Shaping a nanobody against histidine triad nucleotide-binding protein 1

How can a binder cover greasy side chains while also satisfying the charges and backbone groups among them? This site on bacterial histidine triad nucleotide-binding protein 1 poses that problem across helices, strands and loops. All structures and binding effects here come from computation, not experiment.

Target: MGEKGITRDRAGLASTCEFYCEKILKGLLDVPVYFENDQVFAFHHTNPIWENHVVLLPKRHIESLITLEEADNDLLLELMRTAKMIASDFMVRCGAARVYTNLGEYQSSKHLHWHIGCGKQLRPY

Starting nanobody: EVQLVESGGGLVQPGGSLRLSCAASGFTLIPPGMGWFRQAPGQEREFVAAIDIFEGTTDYSDSAEGRFTISRDNAKNTVYLQMNSLKPEDTGVYFCAREGRTRRSKTYDVWGQGTQVTVSS

Folding the sequences together gives this model.
């Protein structure tokens, strides 16, 4: 038993947040902005499942919905307020909307994000 | 097919007013925004006004500030430009455009065909 387990090699850390932390939020992948402020970022999905497909995420790293802590309450309120605004827009456009977030092995990258979508399905789920 | 169609242009005397409309078809108005541009003969296209479709905040060129008002009606999928106190310098073809903003750049990716505004005594 050693201190090496505490450091969690860089490969493990990179695999937990590479797409959202490194590519999206650091600007390595340039994406169409839906909305952005100092706490949250929402962008049009670059390979959408539905005609209107927005991804919403916090700028601060949080692994998933179930890793939120009490210190994150104000950020969670901002995320939900933004999700409500996007979903309200999608209800006007489409008459229906999906709002969901994946956890665990359903996440392709370990950064909390919501999918908000409406309209004709463009590709398999 | 995705289109923007401007209307409301015409001939007006100096000091007069016009209201331009920009109707979107083949898509709904999509955040972040829409803008109006104009082009006089022999000149480059220049920015006039922009509006954020989601929150409704507006931005104007120096020449438009105080005289022109951009507004939106998301239910009608339409953006307007109310032009007051028109001057001969405002003469040109007016285009509306959809903003295609990224974090690196602010571009306009869909353009209308334009509507002519002529201010002449």
């Amino acid at each position: 038993m050693g201190e090496k387990g505490i450091t969690r090699d860089r490969a493990g850390l990179a695999s937990t947040c590479e797409f959202y932390c490194e590519k999206i939020l650091k600007g390595l992948l340039d994406v169409p902005v839906y909305f952005e402020n100092d706490q949250v970022f929402a962008f049009h999905h670059t390979n959408p499942i539905w005609e209107n497909h927005v991804v919403l995420l916090p700028k601060r790293h949080i692994e998933s919905l179930i890793t939120l802590e009490e210190a994150d309450n104000d950020l969670l309120l901002e995320l939900m307020r933004t999700a409500k605004m996007i979903a309200s827009d999608f209800m006007v456009r489409c008459g229906a909307a999906r709002v969901y977030t994946n956890l665990g092995e359903y996440q392709s990258s370990k950064h909390l994000h919501w999918h908000i979508g409406c309209g004709k399905q463009l590709r398999p789920y | 097919e995705v289109q923007l169609v401007e209307s409301g242009g015409g001939l007006v005397q100096p000091g007069g007013s016009l209201r331009l409309s920009c109707a979107a078809s083949g898509f709904t108005l999509i955040p972040p925004g829409m803008g109006w541009f104009r082009q006089a003969p022999g000149q480059e296209r220049e920015f006039v006004a922009a509006i954020d479709i989601f929150e409704g905040t507006t931005d104007y060129s120096d020449s438009a500030e105080g005289r022109f008002t951009i507004s939106r009606d998301n239910a009608k999928n339409t953006v307007y430009l109310q032009m007051n106190s028109l001057k001969p310098e405002d003469t040109g073809v007016y285009f509306c455009a959809r903003e295609g903003r990224t974090r690196r750049s602010k571009t306009y990716d869909v353009w209308g065909q334009g509507t002519q505004v002529t201010v002449s005594s």

Each chain is numbered sequentially, without an antibody numbering scheme. Every variant is made from and compared with the reference, the best design so far, and a substitution is kept only where stated.

1. Q: Binder P31, in CDR1, rests against target Y34 and hydrogen-bonds through its backbone to target H44. What does P31W do? A: Predicted binding is reduced. The variant has no reliable pose, but tryptophan may be too bulky, or the loop may need proline's rigidity.

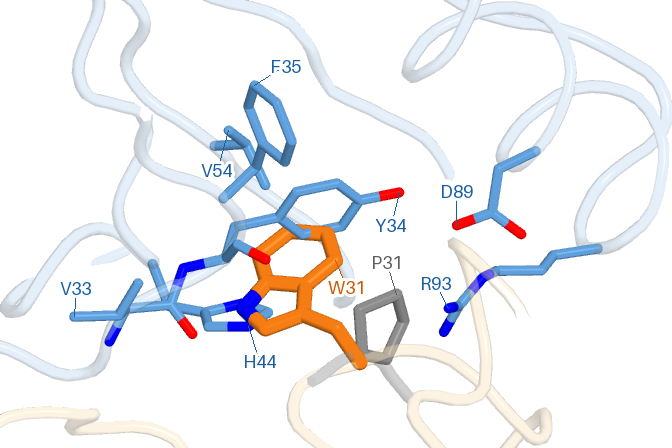
P31W is overlaid on the reference pose near target Y34 and H44, with the old side chain gray, the new one orange and target residues blue. Dashes in these pictures mark polar contacts in a single prediction; a bond that most other predictions lack is treated as absent in the text.

2. Q: In CDR3, binder T102 hydrogen-bonds to target D30 and lies against D30 and V31. How does T102L fare? A: It comes out behind in the prediction. Its contacts are uncertain, though trading a hydroxyl for a larger hydrocarbon plausibly suits the neighboring carboxylate poorly.

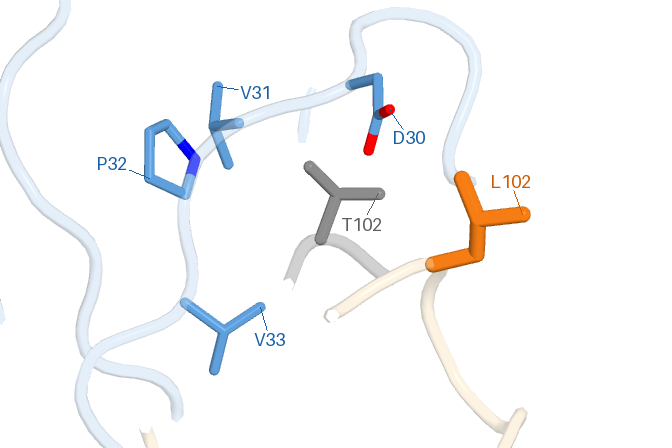
T102L is shown with target D30, V31, P32 and V33.

3. Q: Binder E55, in CDR2, leans on target F35. What follows from shortening it with E55D? A: Predicted binding is essentially unchanged. Aspartate keeps the charge but only grazes target F35 and M85, suggesting that glutamate's packing contributes little in this design.

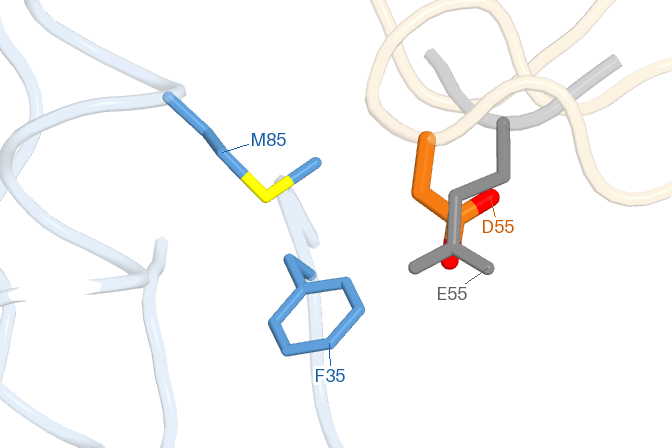
E55D appears beside target F35 and M85.

4. Q: Binder P32, in CDR1, just brushes target V33 and Y34. What happens with P32R? A: The substitution is expected to hurt. No dependable pose emerges; a flexible, charged residue may disturb a loop shape that proline supports.

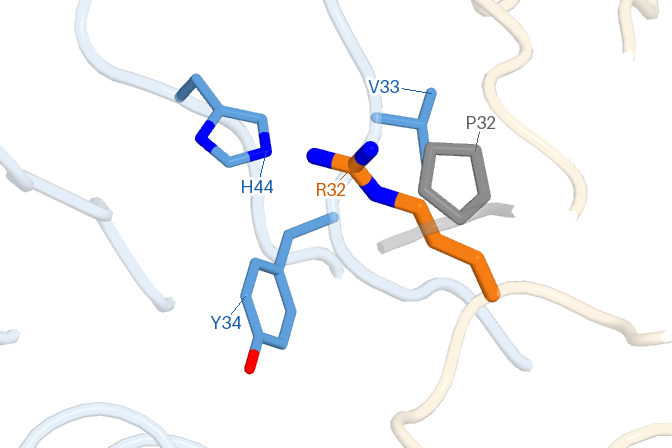
P32R is drawn with target V33, Y34 and H44.

5. Q: Binder R103, in CDR3, hydrogen-bonds to the backbone of target I24 and L25, pairs with E36 and contacts F41, close to the target's positive K59. Its own backbone bonds to target D30. What about R103W? A: This is a poorer predicted binder. Its placement is unresolved, but tryptophan cannot reproduce arginine's salt bridge and spread of hydrogen bonds, a likely cost.

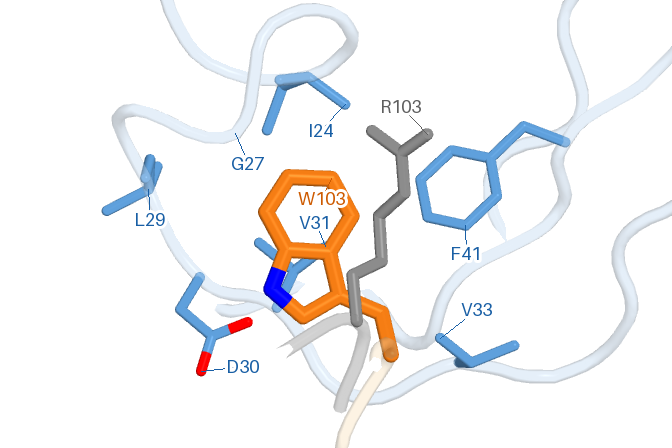
R103W is overlaid on the reference pose near target I24, D30 and F41.

6. Q: The backbone of binder L29, in CDR1, hydrogen-bonds to target R93. Does L29F make a difference? A: Yes, a predicted loss. The variant cannot be placed confidently, and the old backbone contact does not explain the side-chain preference.

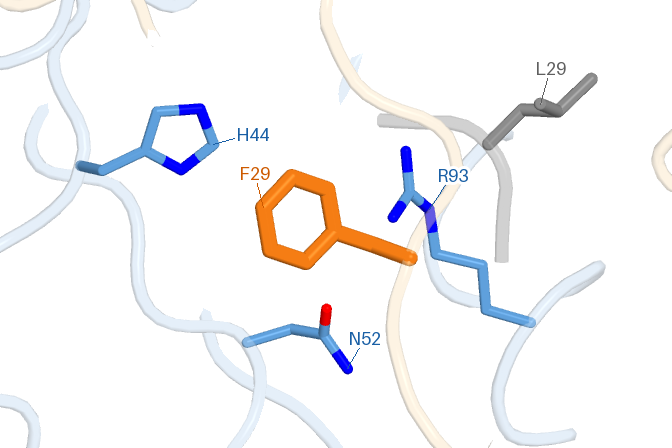
L29F is superimposed on the reference pose beside target H44, N52 and R93.

7. Q: What if R103I puts a branched hydrocarbon where the binder's arginine meets target I24, L25, E36 and F41? A: Predicted binding is reduced. No trustworthy contacts emerge, but losses with both isoleucine and tryptophan suggest that hydrophobic bulk cannot replace arginine's polar interactions.

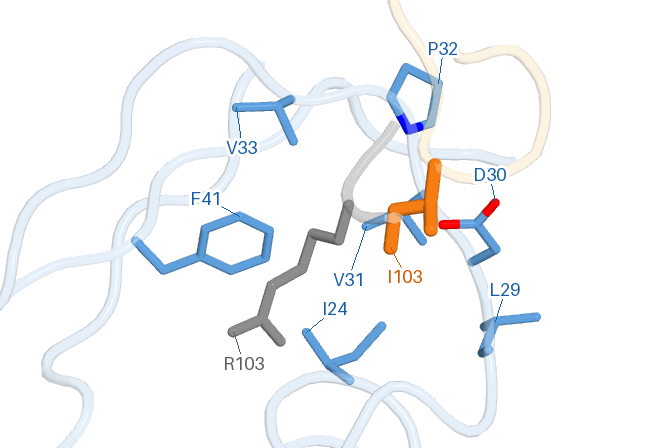
R103I is laid onto the reference pose near target I24, V33 and F41.

8. Q: Binder R101, in CDR3, shares a backbone-to-backbone hydrogen bond with target V33. How does R101V compare? A: It falls behind in the prediction. The pose is uncertain; valine, short and branched near the backbone, may fit this pairing less well than a longer side chain.

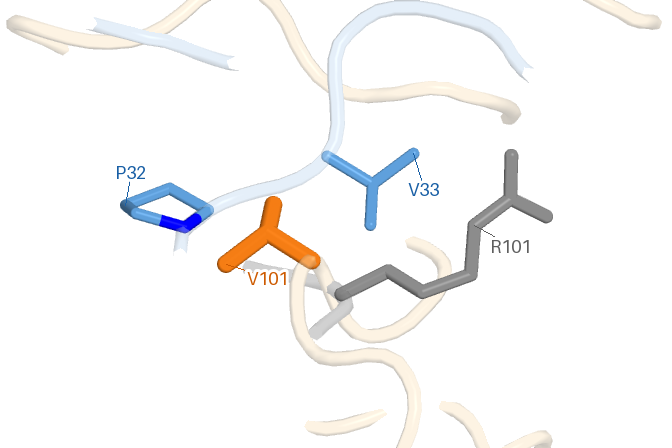
R101V is shown beside target P32 and V33.

9. Q: Binder I30, in CDR1, makes glancing contact with target H44 and R93. What does I30W bring? A: Predicted binding stays about level. Without a reliable pose, it is unclear how the larger ring is accommodated.

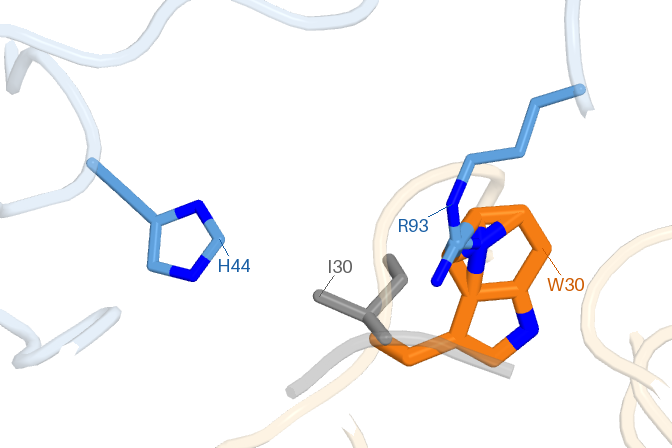
I30W appears with target H44 and R93.

10. Q: P31A removes the binder's proline ring beside target Y34, where the backbone bonds to target H44. What is the effect? A: It is expected to hurt. The new contacts are unknown, but since small alanine and large tryptophan both lose, proline's particular shape or backbone restraint probably matters.

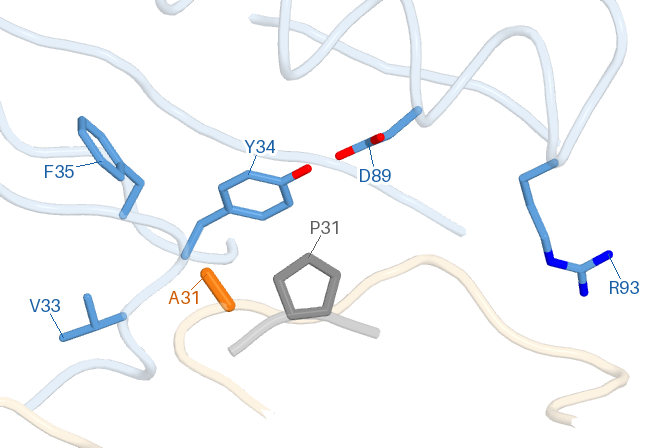
P31A is drawn with target V33, Y34 and F35.

11. Q: R101Y places an aromatic ring where the binder's backbone pairs with target V33. How does it fare? A: Predicted binding is improved, and this variant becomes the reference. Y101 keeps the backbone bond and packs against target P32, plausibly offering a broad face that valine lacks. Elsewhere, binder F54 gains contact with target T82 and binder E55 forms a salt bridge with target R81, while binder T102 loses its contacts with target D30 and V31. The benefit may therefore involve a wider resettling.

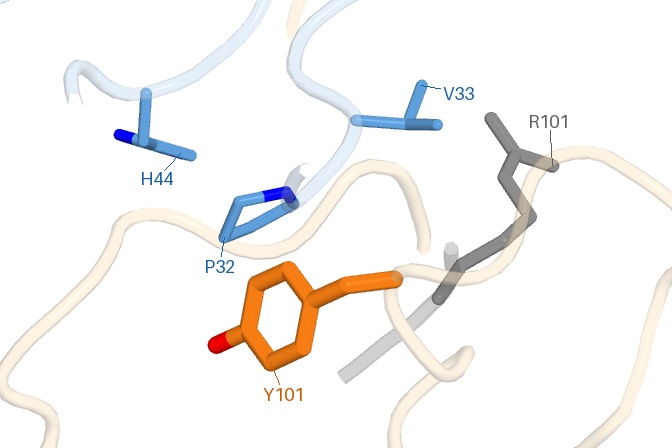
R101Y is shown with target P32, V33 and H44.

12. Q: Binder I30 now nestles against target Y34 and R93, its backbone bonded to target H44. What does I30H do? A: It causes a large predicted loss. No pose is dependable, but polar histidine may be a poor replacement for hydrophobic packing. The tolerated tryptophan is greasier, though that comparison uses the earlier reference.

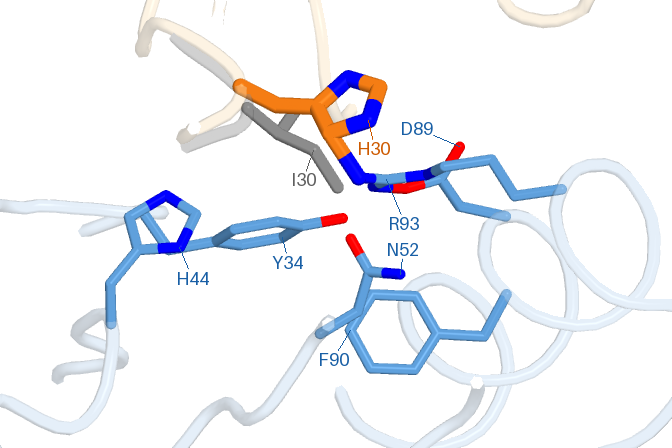
I30H appears among target Y34, H44, F90 and R93.

13. Q: Binder F27, in CDR1, has no persistent contact with the target. Does F27D matter? A: It comes out ahead in the prediction and joins R101Y in the reference. Aspartate makes no lasting contact either, so the interface does not explain the gain; an effect on loop conformation is possible.

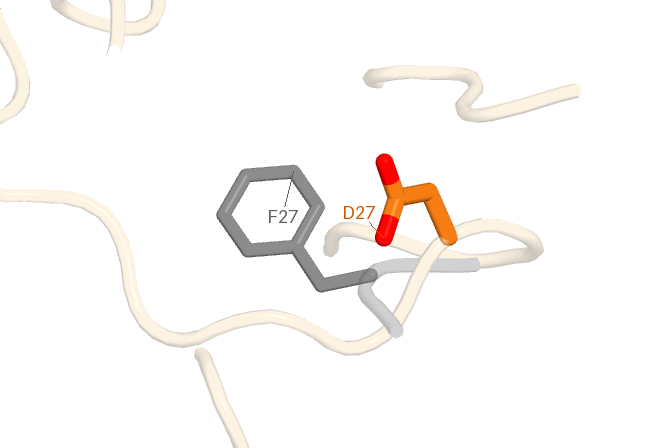
F27D is shown with no target residue near enough to draw.

14. Q: Binder L29 now sits against target P32 and H44. What comes of swapping in its isomer with L29I? A: Predicted binding is sharply reduced. The variant's placement is uncertain. Together with L29F on the earlier reference, this suggests that leucine's shape matters beyond its hydrophobicity.

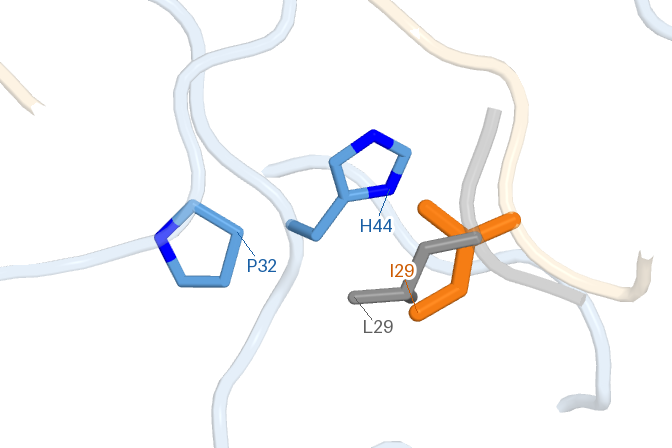
L29I is drawn beside target P32 and H44.

15. Q: Binder F54, in CDR2, covers target Y34, F35, M85 and I86. What happens when F54Y adds a hydroxyl? A: The variant is a much poorer predicted binder. Y54 hydrogen-bonds to target E78 and retains F35 and M85, but no longer packs against Y34 or I86, and binder E55 loses contact with target F35. Satisfying the hydroxyl may pull the ring from its hydrophobic seat.

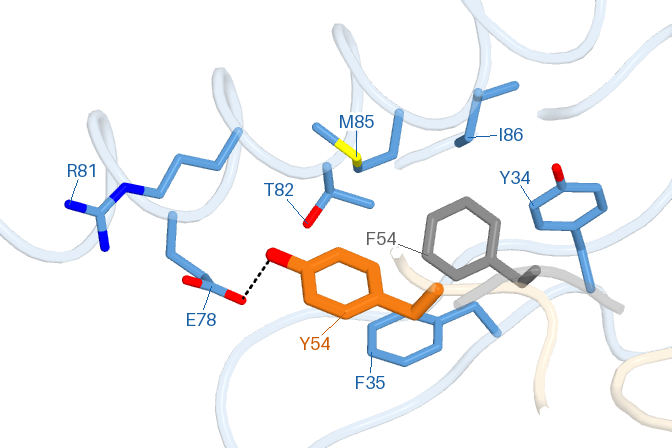
F54Y appears with target Y34, F35, E78, M85 and I86.

16. Q: F54L offers that same target patch of Y34, F35, M85 and I86 an aliphatic side chain. How does it compare? A: It is a predicted gain and is carried into the reference. Leucine touches the same residues as phenylalanine, so the advantage may lie in an easier fit, with no hydroxyl to satisfy.

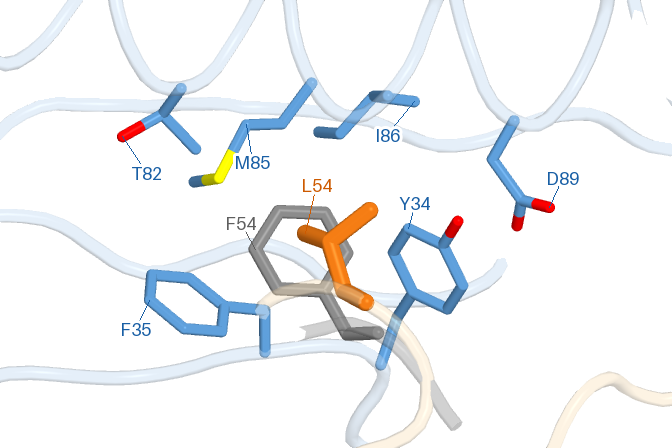
F54L is shown among target Y34, F35, M85 and I86.

17. Q: Binder R104, in CDR3, now forms a salt bridge with target E36, near the like charge of target K59. What does R104K change? A: Predicted binding is about the same, so arginine stays. Lysine finds no consistent partner, and binder R103 loses its packing against target L25, suggesting that these particular contacts add little overall.

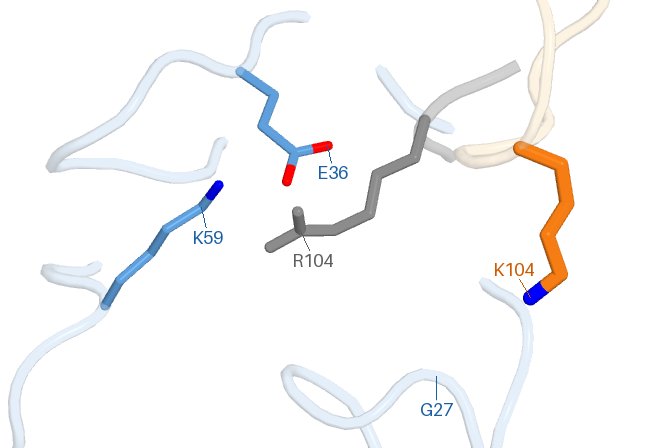
R104K is drawn with target G27, E36 and K59.

The best design combines F27D, F54L and R101Y. It is a far better predicted binder than the starting nanobody, with moderate confidence in its modelled interface.

Final nanobody: EVQLVESGGGLVQPGGSLRLSCAASGDTLIPPGMGWFRQAPGQEREFVAAIDILEGTTDYSDSAEGRFTISRDNAKNTVYLQMNSLKPEDTGVYFCAREGYTRRSKTYDVWGQGTQVTVSS

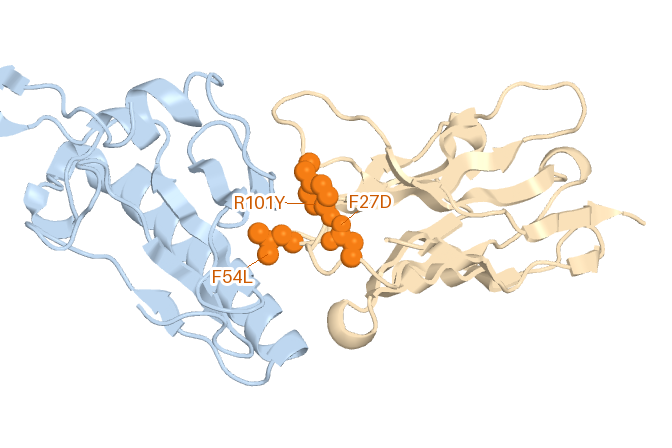
The final complex shows the target in pale blue and the binder in pale orange, with side chains that differ from the start as orange spheres.

The predictions favor well-fitted nonpolar contacts flanked by polar ones. They prefer leucine at binder position 54 against target Y34, F35, M85 and I86, and tyrosine at binder position 101 against target P32, with its backbone paired to target V33. In CDR1, they favor keeping L29, a hydrophobic residue at 30 and the prolines at 31 and 32, with aspartate at 27 for reasons the contacts leave open.

Binder position 103 is best left as arginine, reaching target E36 and the backbone of I24 and L25. Binder positions 55 and 104 each tolerate a replacement of the same charge, although E55D precedes the salt bridge to target R81. In the framework, binder N74 hydrogen-bonds to target D89 and R93, and binder N77 to target R93, but no variant tests their importance.

The predictions argue against adding a hydroxyl at binder position 54, histidine at 30, isoleucine or phenylalanine at 29, valine at 101, leucine at 102, or hydrophobic replacements for R103.